Fitting a Minibinder to a Nonpolar Surface Edged with Arginines

A site that mixes hydrocarbon with positive charge makes competing demands on a binder. Nonpolar side chains favor burial, whereas charged groups give up their water at a cost that a well-placed partner must repay. The site studied here, on 4a-hydroxytetrahydrobiopterin dehydratase from Enterovirga, was a largely helical surface rich in leucine and arginine.

Target sequence: MTRLTDDAIEAALVRLPGWHRDGEAIVRIVALKGFMRPLLLANAIGHLADQADHHPELTVAWGSLTIRLWTHVAGGLTQRDFDLAERIDRIVDVPR

Starting binder, 89 residues: SEEERAKETIEKMKELVDKLVEFKKIPGFTDEDLEDLIRFTLAVVIEVDGLPNLTFEVETFTDENGKRRVRVTFIYKGEKVDVKEVELN

The binder presented mainly its second helix to the target. Each round altered the best design so far, called the incumbent, and was compared with it. All structures were computer models, and all effects on binding were predicted from them rather than measured.

Round 1 made the change E47->L in the second helix, where the glutamate had formed salt bridges with target R87 and R90. The variant scored far below the incumbent. It could not be placed on the target with confidence, probably because leucine offered those arginines no opposite charge.

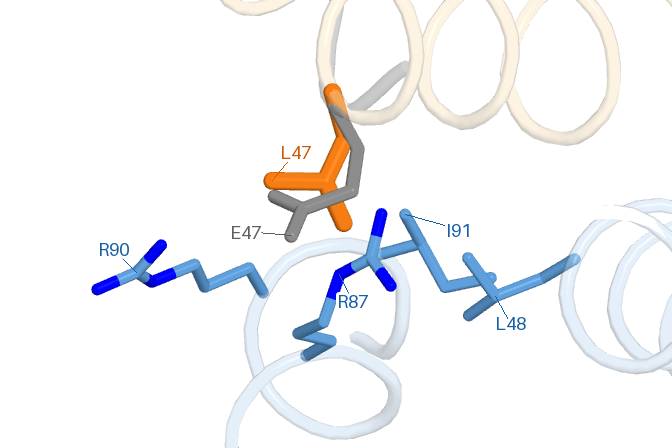
E47->L near target R87 and R90, with the old side chain gray, the new one orange and target residues blue. Here and below, any dashes link polar atoms that lie close in one sampled model; the text follows the consensus of the predictions, so the two can differ.

Round 2 combined D36->Y and R39->M on the same helix. The aspartate had paired with target R37 and R96. The arginine had touched target V94 and R96 and hydrogen-bonded to the backbone of P95, holding its charge close to that of R96. The pair brought a predicted gain and entered the incumbent. Y36 lay against target L32, R37 and R96, M39 touched R96, and binder D33 gained a salt bridge to R37. Broader packing and relief of charge repulsion may both have helped, but this round could not separate them.

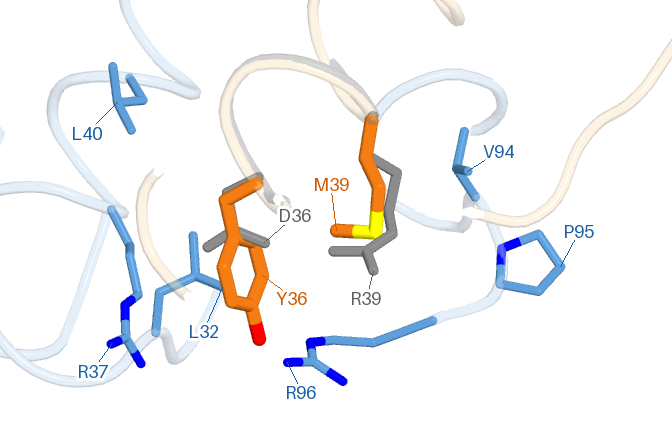
D36->Y and R39->M with target L32, R37, V94, P95 and R96.

Round 3 tried E32->Y, replacing a glutamate that rested against target R37 and formed a salt bridge with it. A large predicted loss followed. The tyrosine only grazed R37, so an ion pair had apparently been surrendered for very little packing.

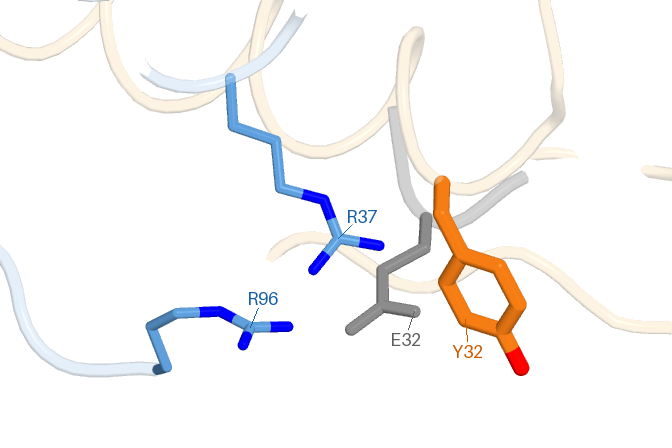
E32->Y beside target R37 and R96.

In round 4, F40->S replaced a ring in the middle of the helix that contacted target L32, L40 and L41. The result was a far poorer predicted binder, with no reliable bound arrangement. Serine was presumably too small and polar to cover these leucines.

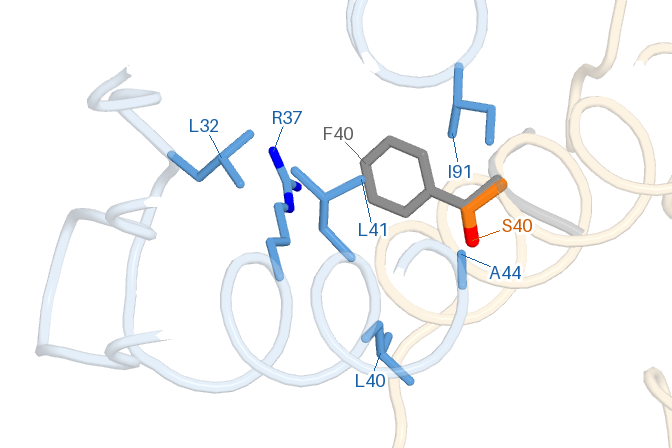
F40->S among target L32, L40 and L41.

Round 5 tested F40->R at the same leucine-facing position. This variant also scored far below the incumbent, and its placement was uncertain. Arginine had ample length, but it probably brought an unpaired charge into nonpolar surroundings, on a target already rich in positive charge.

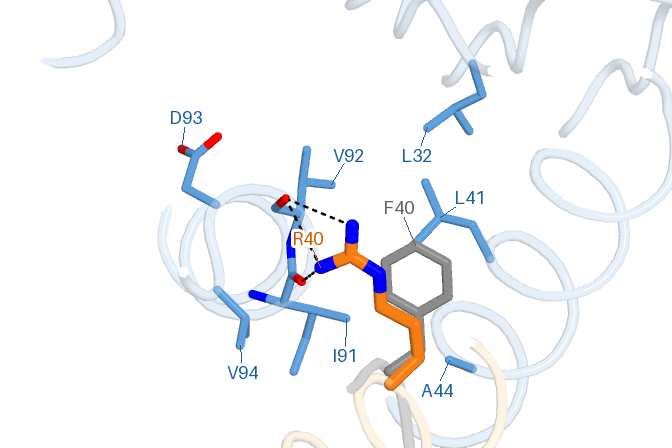
F40->R with target L32, L41, I91 and V94.

Round 6 introduced A43->Q, one helical turn along, where the alanine met target I91 and V94. The change gave a predicted loss. Glutamine touched the same residues, but binder F56, on the first strand, lost contact with V94. The longer, polar side chain may have crowded a space suited to a methyl group.

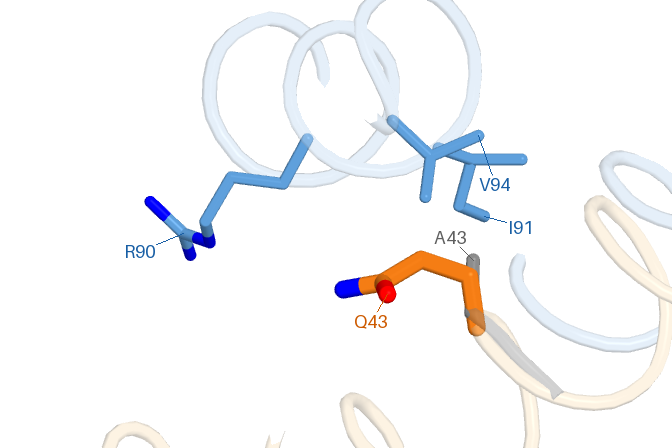
A43->Q near target R90, I91 and V94.

Round 7 added a single carbon with V44->I. The valine had sat against target A44, H47 and I91. The variant was a much poorer predicted binder. Isoleucine touched H47, L48 and I91 but no longer the target's A44, suggesting that its stiff, branched bulk could not settle into the same place.

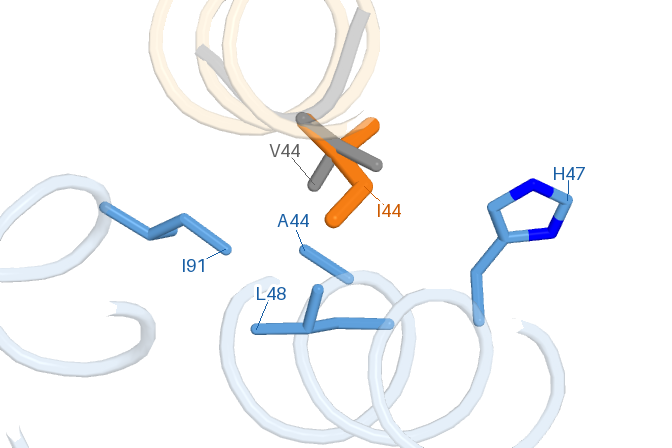
V44->I facing target A44, H47, L48 and I91.

In round 8, E47->D shortened the acid that paired with target R87 and R90. It scored below the incumbent. Both salt bridges survived, and binder F40 gained contact with target I91, so the contacts alone did not explain the loss. Aspartate's shorter reach or weaker preference for helices may have contributed.

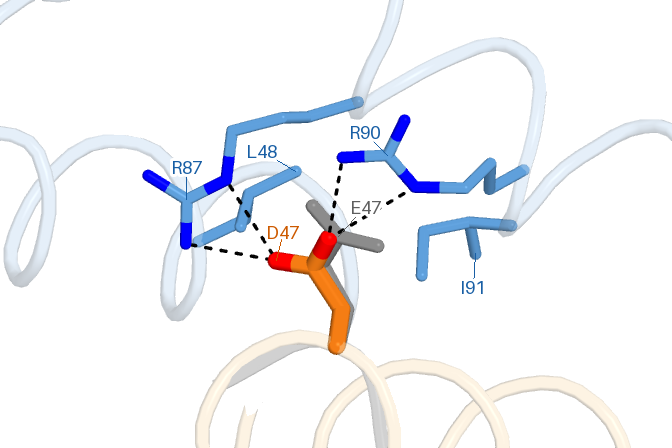
E47->D beside target R87 and R90.

Round 9 exchanged isomers with L37->I, at a second-helix position that touched target L40. The outcome was a predicted loss. That contact remained, and binder V44 and E47 newly reached target L48. Branching next to the backbone may have suited the helix less well, although the contacts revealed no clear defect.

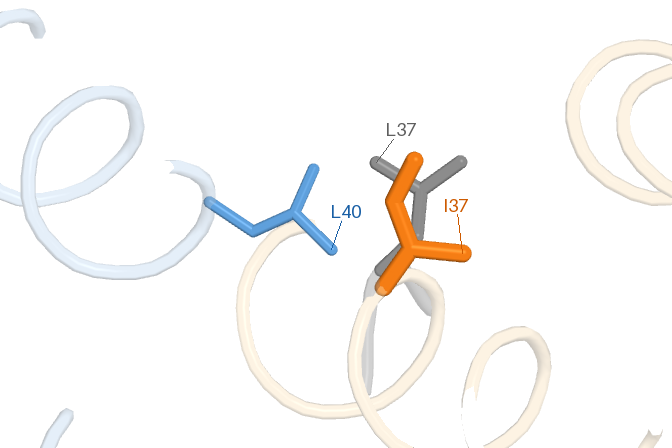
L37->I next to target L40.

Round 10 made the change Y36->E, removing the ring that lay against target L32, R37 and R96. The variant fell far below the incumbent and had no trustworthy position on the target. An acid might seem a natural partner for arginines, but a flat ring can cover both their side chains and the adjacent leucine, which probably mattered more.

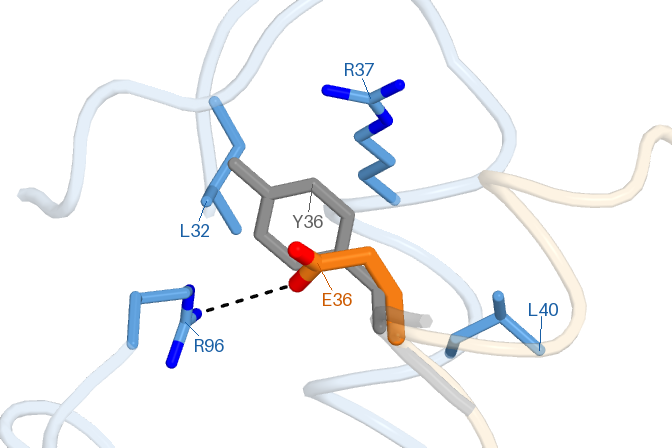
Y36->E with target L32, R37 and R96.

Round 11 tried L37->Y, again replacing the leucine that met target L40. This was a better predicted binder and became the incumbent. Tyrosine kept the contact, and binder F29, in a loop, now touched L40 as well. The ring seemed to support fuller burial of that target leucine, without the branching near the backbone that isoleucine had introduced.

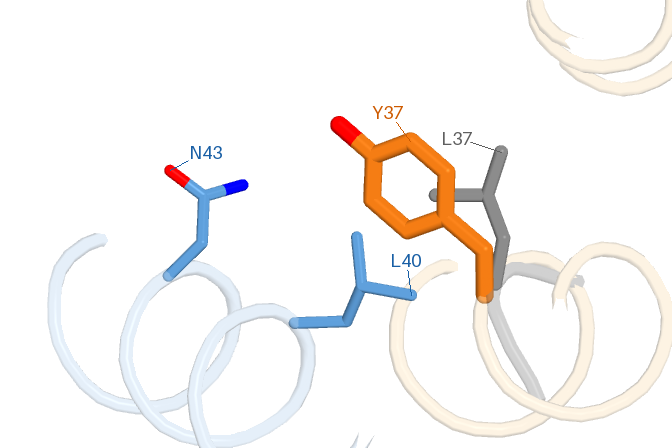
L37->Y beside target L40 and N43.

Round 12 moved to the first helix with F23->S, where the phenylalanine had no persistent contact with the target. The variant scored above the incumbent, and the change was kept. Serine made no persistent contact either, so the interface offered no explanation. An indirect effect on the binder's own fold was possible.

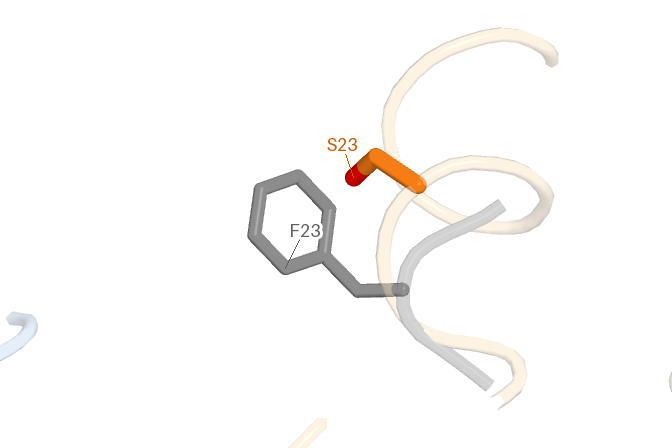
F23->S, with no target residue near enough to be drawn.

Round 13 paired Y36->D with F56->L. The tyrosine had contacted target L32, R37 and R96, and the phenylalanine had touched V94. Together the changes produced a predicted loss. D36 formed salt bridges with R37 and R96, but binder E32 and D33 lost theirs to R37, and L56 had no lasting target contact. Binder M39 shifted from R96 to V94, while F29 and D33 reached target M36. The restored acid may have competed with its neighbors for R37, though neither change was tested alone.

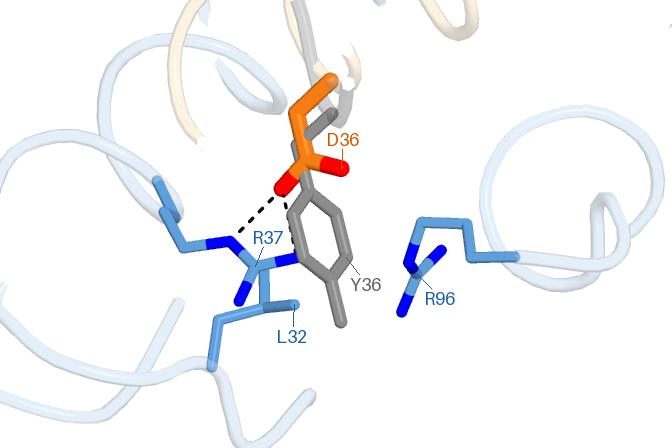
Y36->D with target L32, R37 and R96.

Round 14 combined Y36->R and F40->W, replacing the rings that between them covered target L32, R37, L40, L41 and R96. The result was a poorer predicted binder. Tryptophan spread across target L32, R37, L40, L41 and I91, whereas R36 only brushed L32 and R37. Binder M39 and E47 also gained contacts, with V94 and I91 respectively. Repulsion between arginines was a plausible cause, but the effect of tryptophan itself remained unknown.

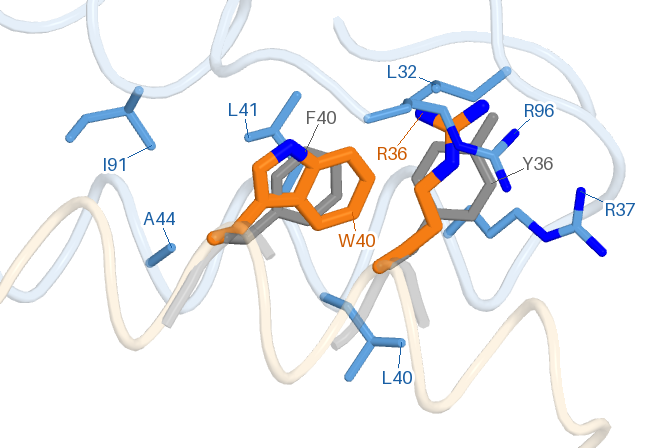
F40->W and Y36->R among target L32, R37, L40, L41, I91 and R96.

In round 15, D33->Y replaced an aspartate, early in the second helix, that formed a salt bridge with target R37. It scored below the incumbent. The new ring touched target M36 and R37, but binder Y36 and F40 both lost contact with L32. The added packing apparently did not repay the missing ion pair and the disturbance nearby.

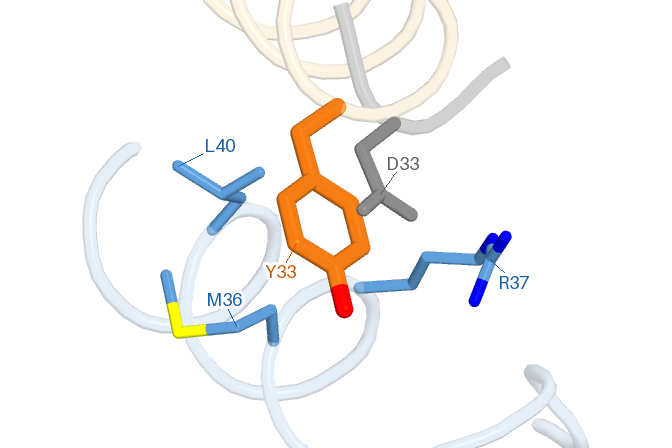
D33->Y near target M36, R37 and L40.

Round 16 tested F56->K, removing the strand residue's ring from beside target V94. Predicted binding was essentially unchanged, and the incumbent stayed. Lysine made no lasting target contact, while binder F29 gained one with M36. The ring therefore seemed dispensable, which pointed toward position 36 as the likelier source of the loss in round 13.

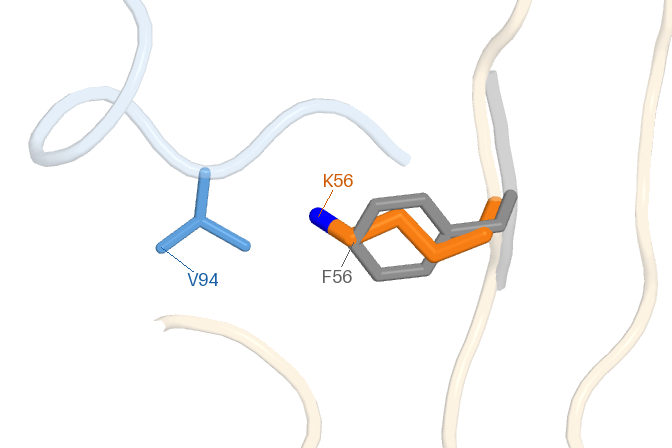
F56->K beside target V94.

Round 17 introduced V44->E, where the valine in the current incumbent touched target A44 and I91. The variant scored about level and was not adopted. Glutamate kept both contacts and added H47, while binder E47 lay closer against target R90. Size alone thus could not account for the earlier isoleucine result. A flexible chain, unbranched near the backbone, may have fitted where a stiffer one did not, although the two were tested in different incumbents.

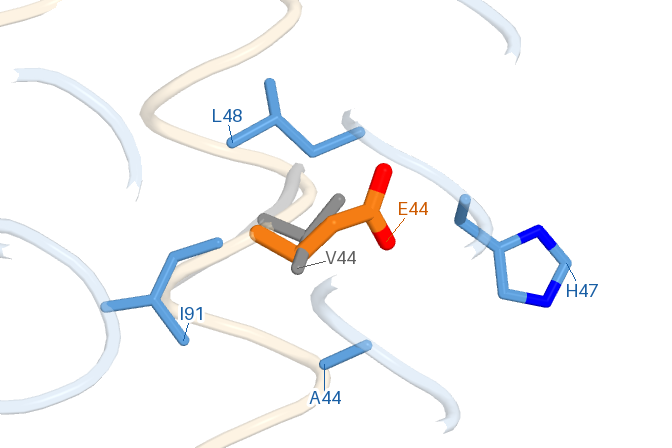
V44->E facing target A44, H47, L48 and I91.

Round 18 added a hydroxyl with F40->Y, on the ring that contacted target L32, L40 and L41. There was no clear predicted gain or loss, and phenylalanine was retained. Tyrosine touched L41 and V94, binder M39 also reached V94, and Y36 lost L32. Unlike serine or arginine, another aromatic ring appeared able to serve here, even with shifted contacts.

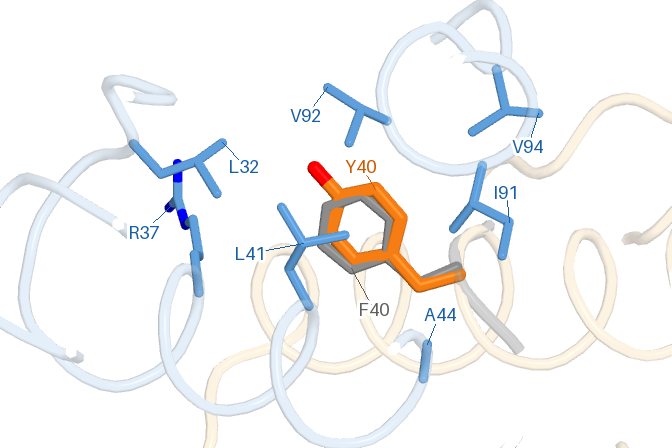
F40->Y with target L32, L41, I91 and V94.

The best design was the incumbent from round 12, carrying F23->S, D36->Y, L37->Y and R39->M. It scored far above the starting binder, and its interface was modelled with confidence.

Final sequence: SEEERAKETIEKMKELVDKLVESKKIPGFTDEDLEYYIMFTLAVVIEVDGLPNLTFEVETFTDENGKRRVRVTFIYKGEKVDVKEVELN

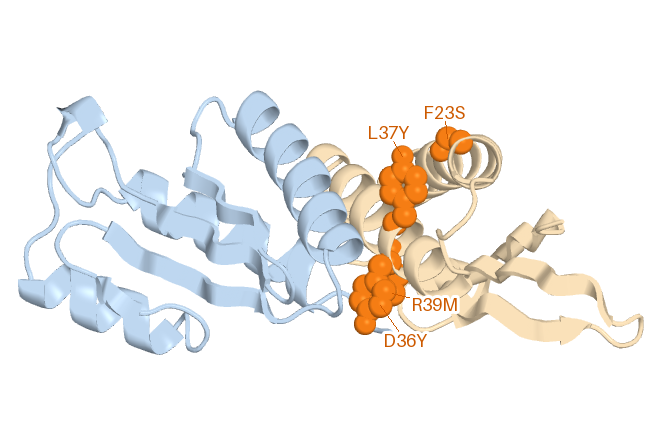
The final complex, with the target pale blue, the binder pale orange and side chains that differ from the start shown as orange spheres.

For this target, the predictions favored a helix with an aromatic center and acids toward either end. The center called for phenylalanine or tyrosine at binder position 40, facing the target's leucines, tyrosine at 36 across target L32, R37 and R96, and tyrosine at 37 against target L40. At the ends, binder E32 and D33 paired with target R37, and E47, preferred over aspartate, paired with R87 and R90. Position 43 favored a small alanine, and 44 accepted valine or glutamate. Methionine at 39 was supported only in combination with Y36, serine at 23 helped for unknown reasons, and position 56 seemed to matter little.

The predictions argued against replacing those acids with rings or leucine, putting a charge at 36, placing serine or arginine at 40, using glutamine at 43, or introducing isoleucine at 37 or 44. An arginine-rich surface did not reward an acid at every opportunity, and a longer set of contacts did not by itself make a better predicted binder.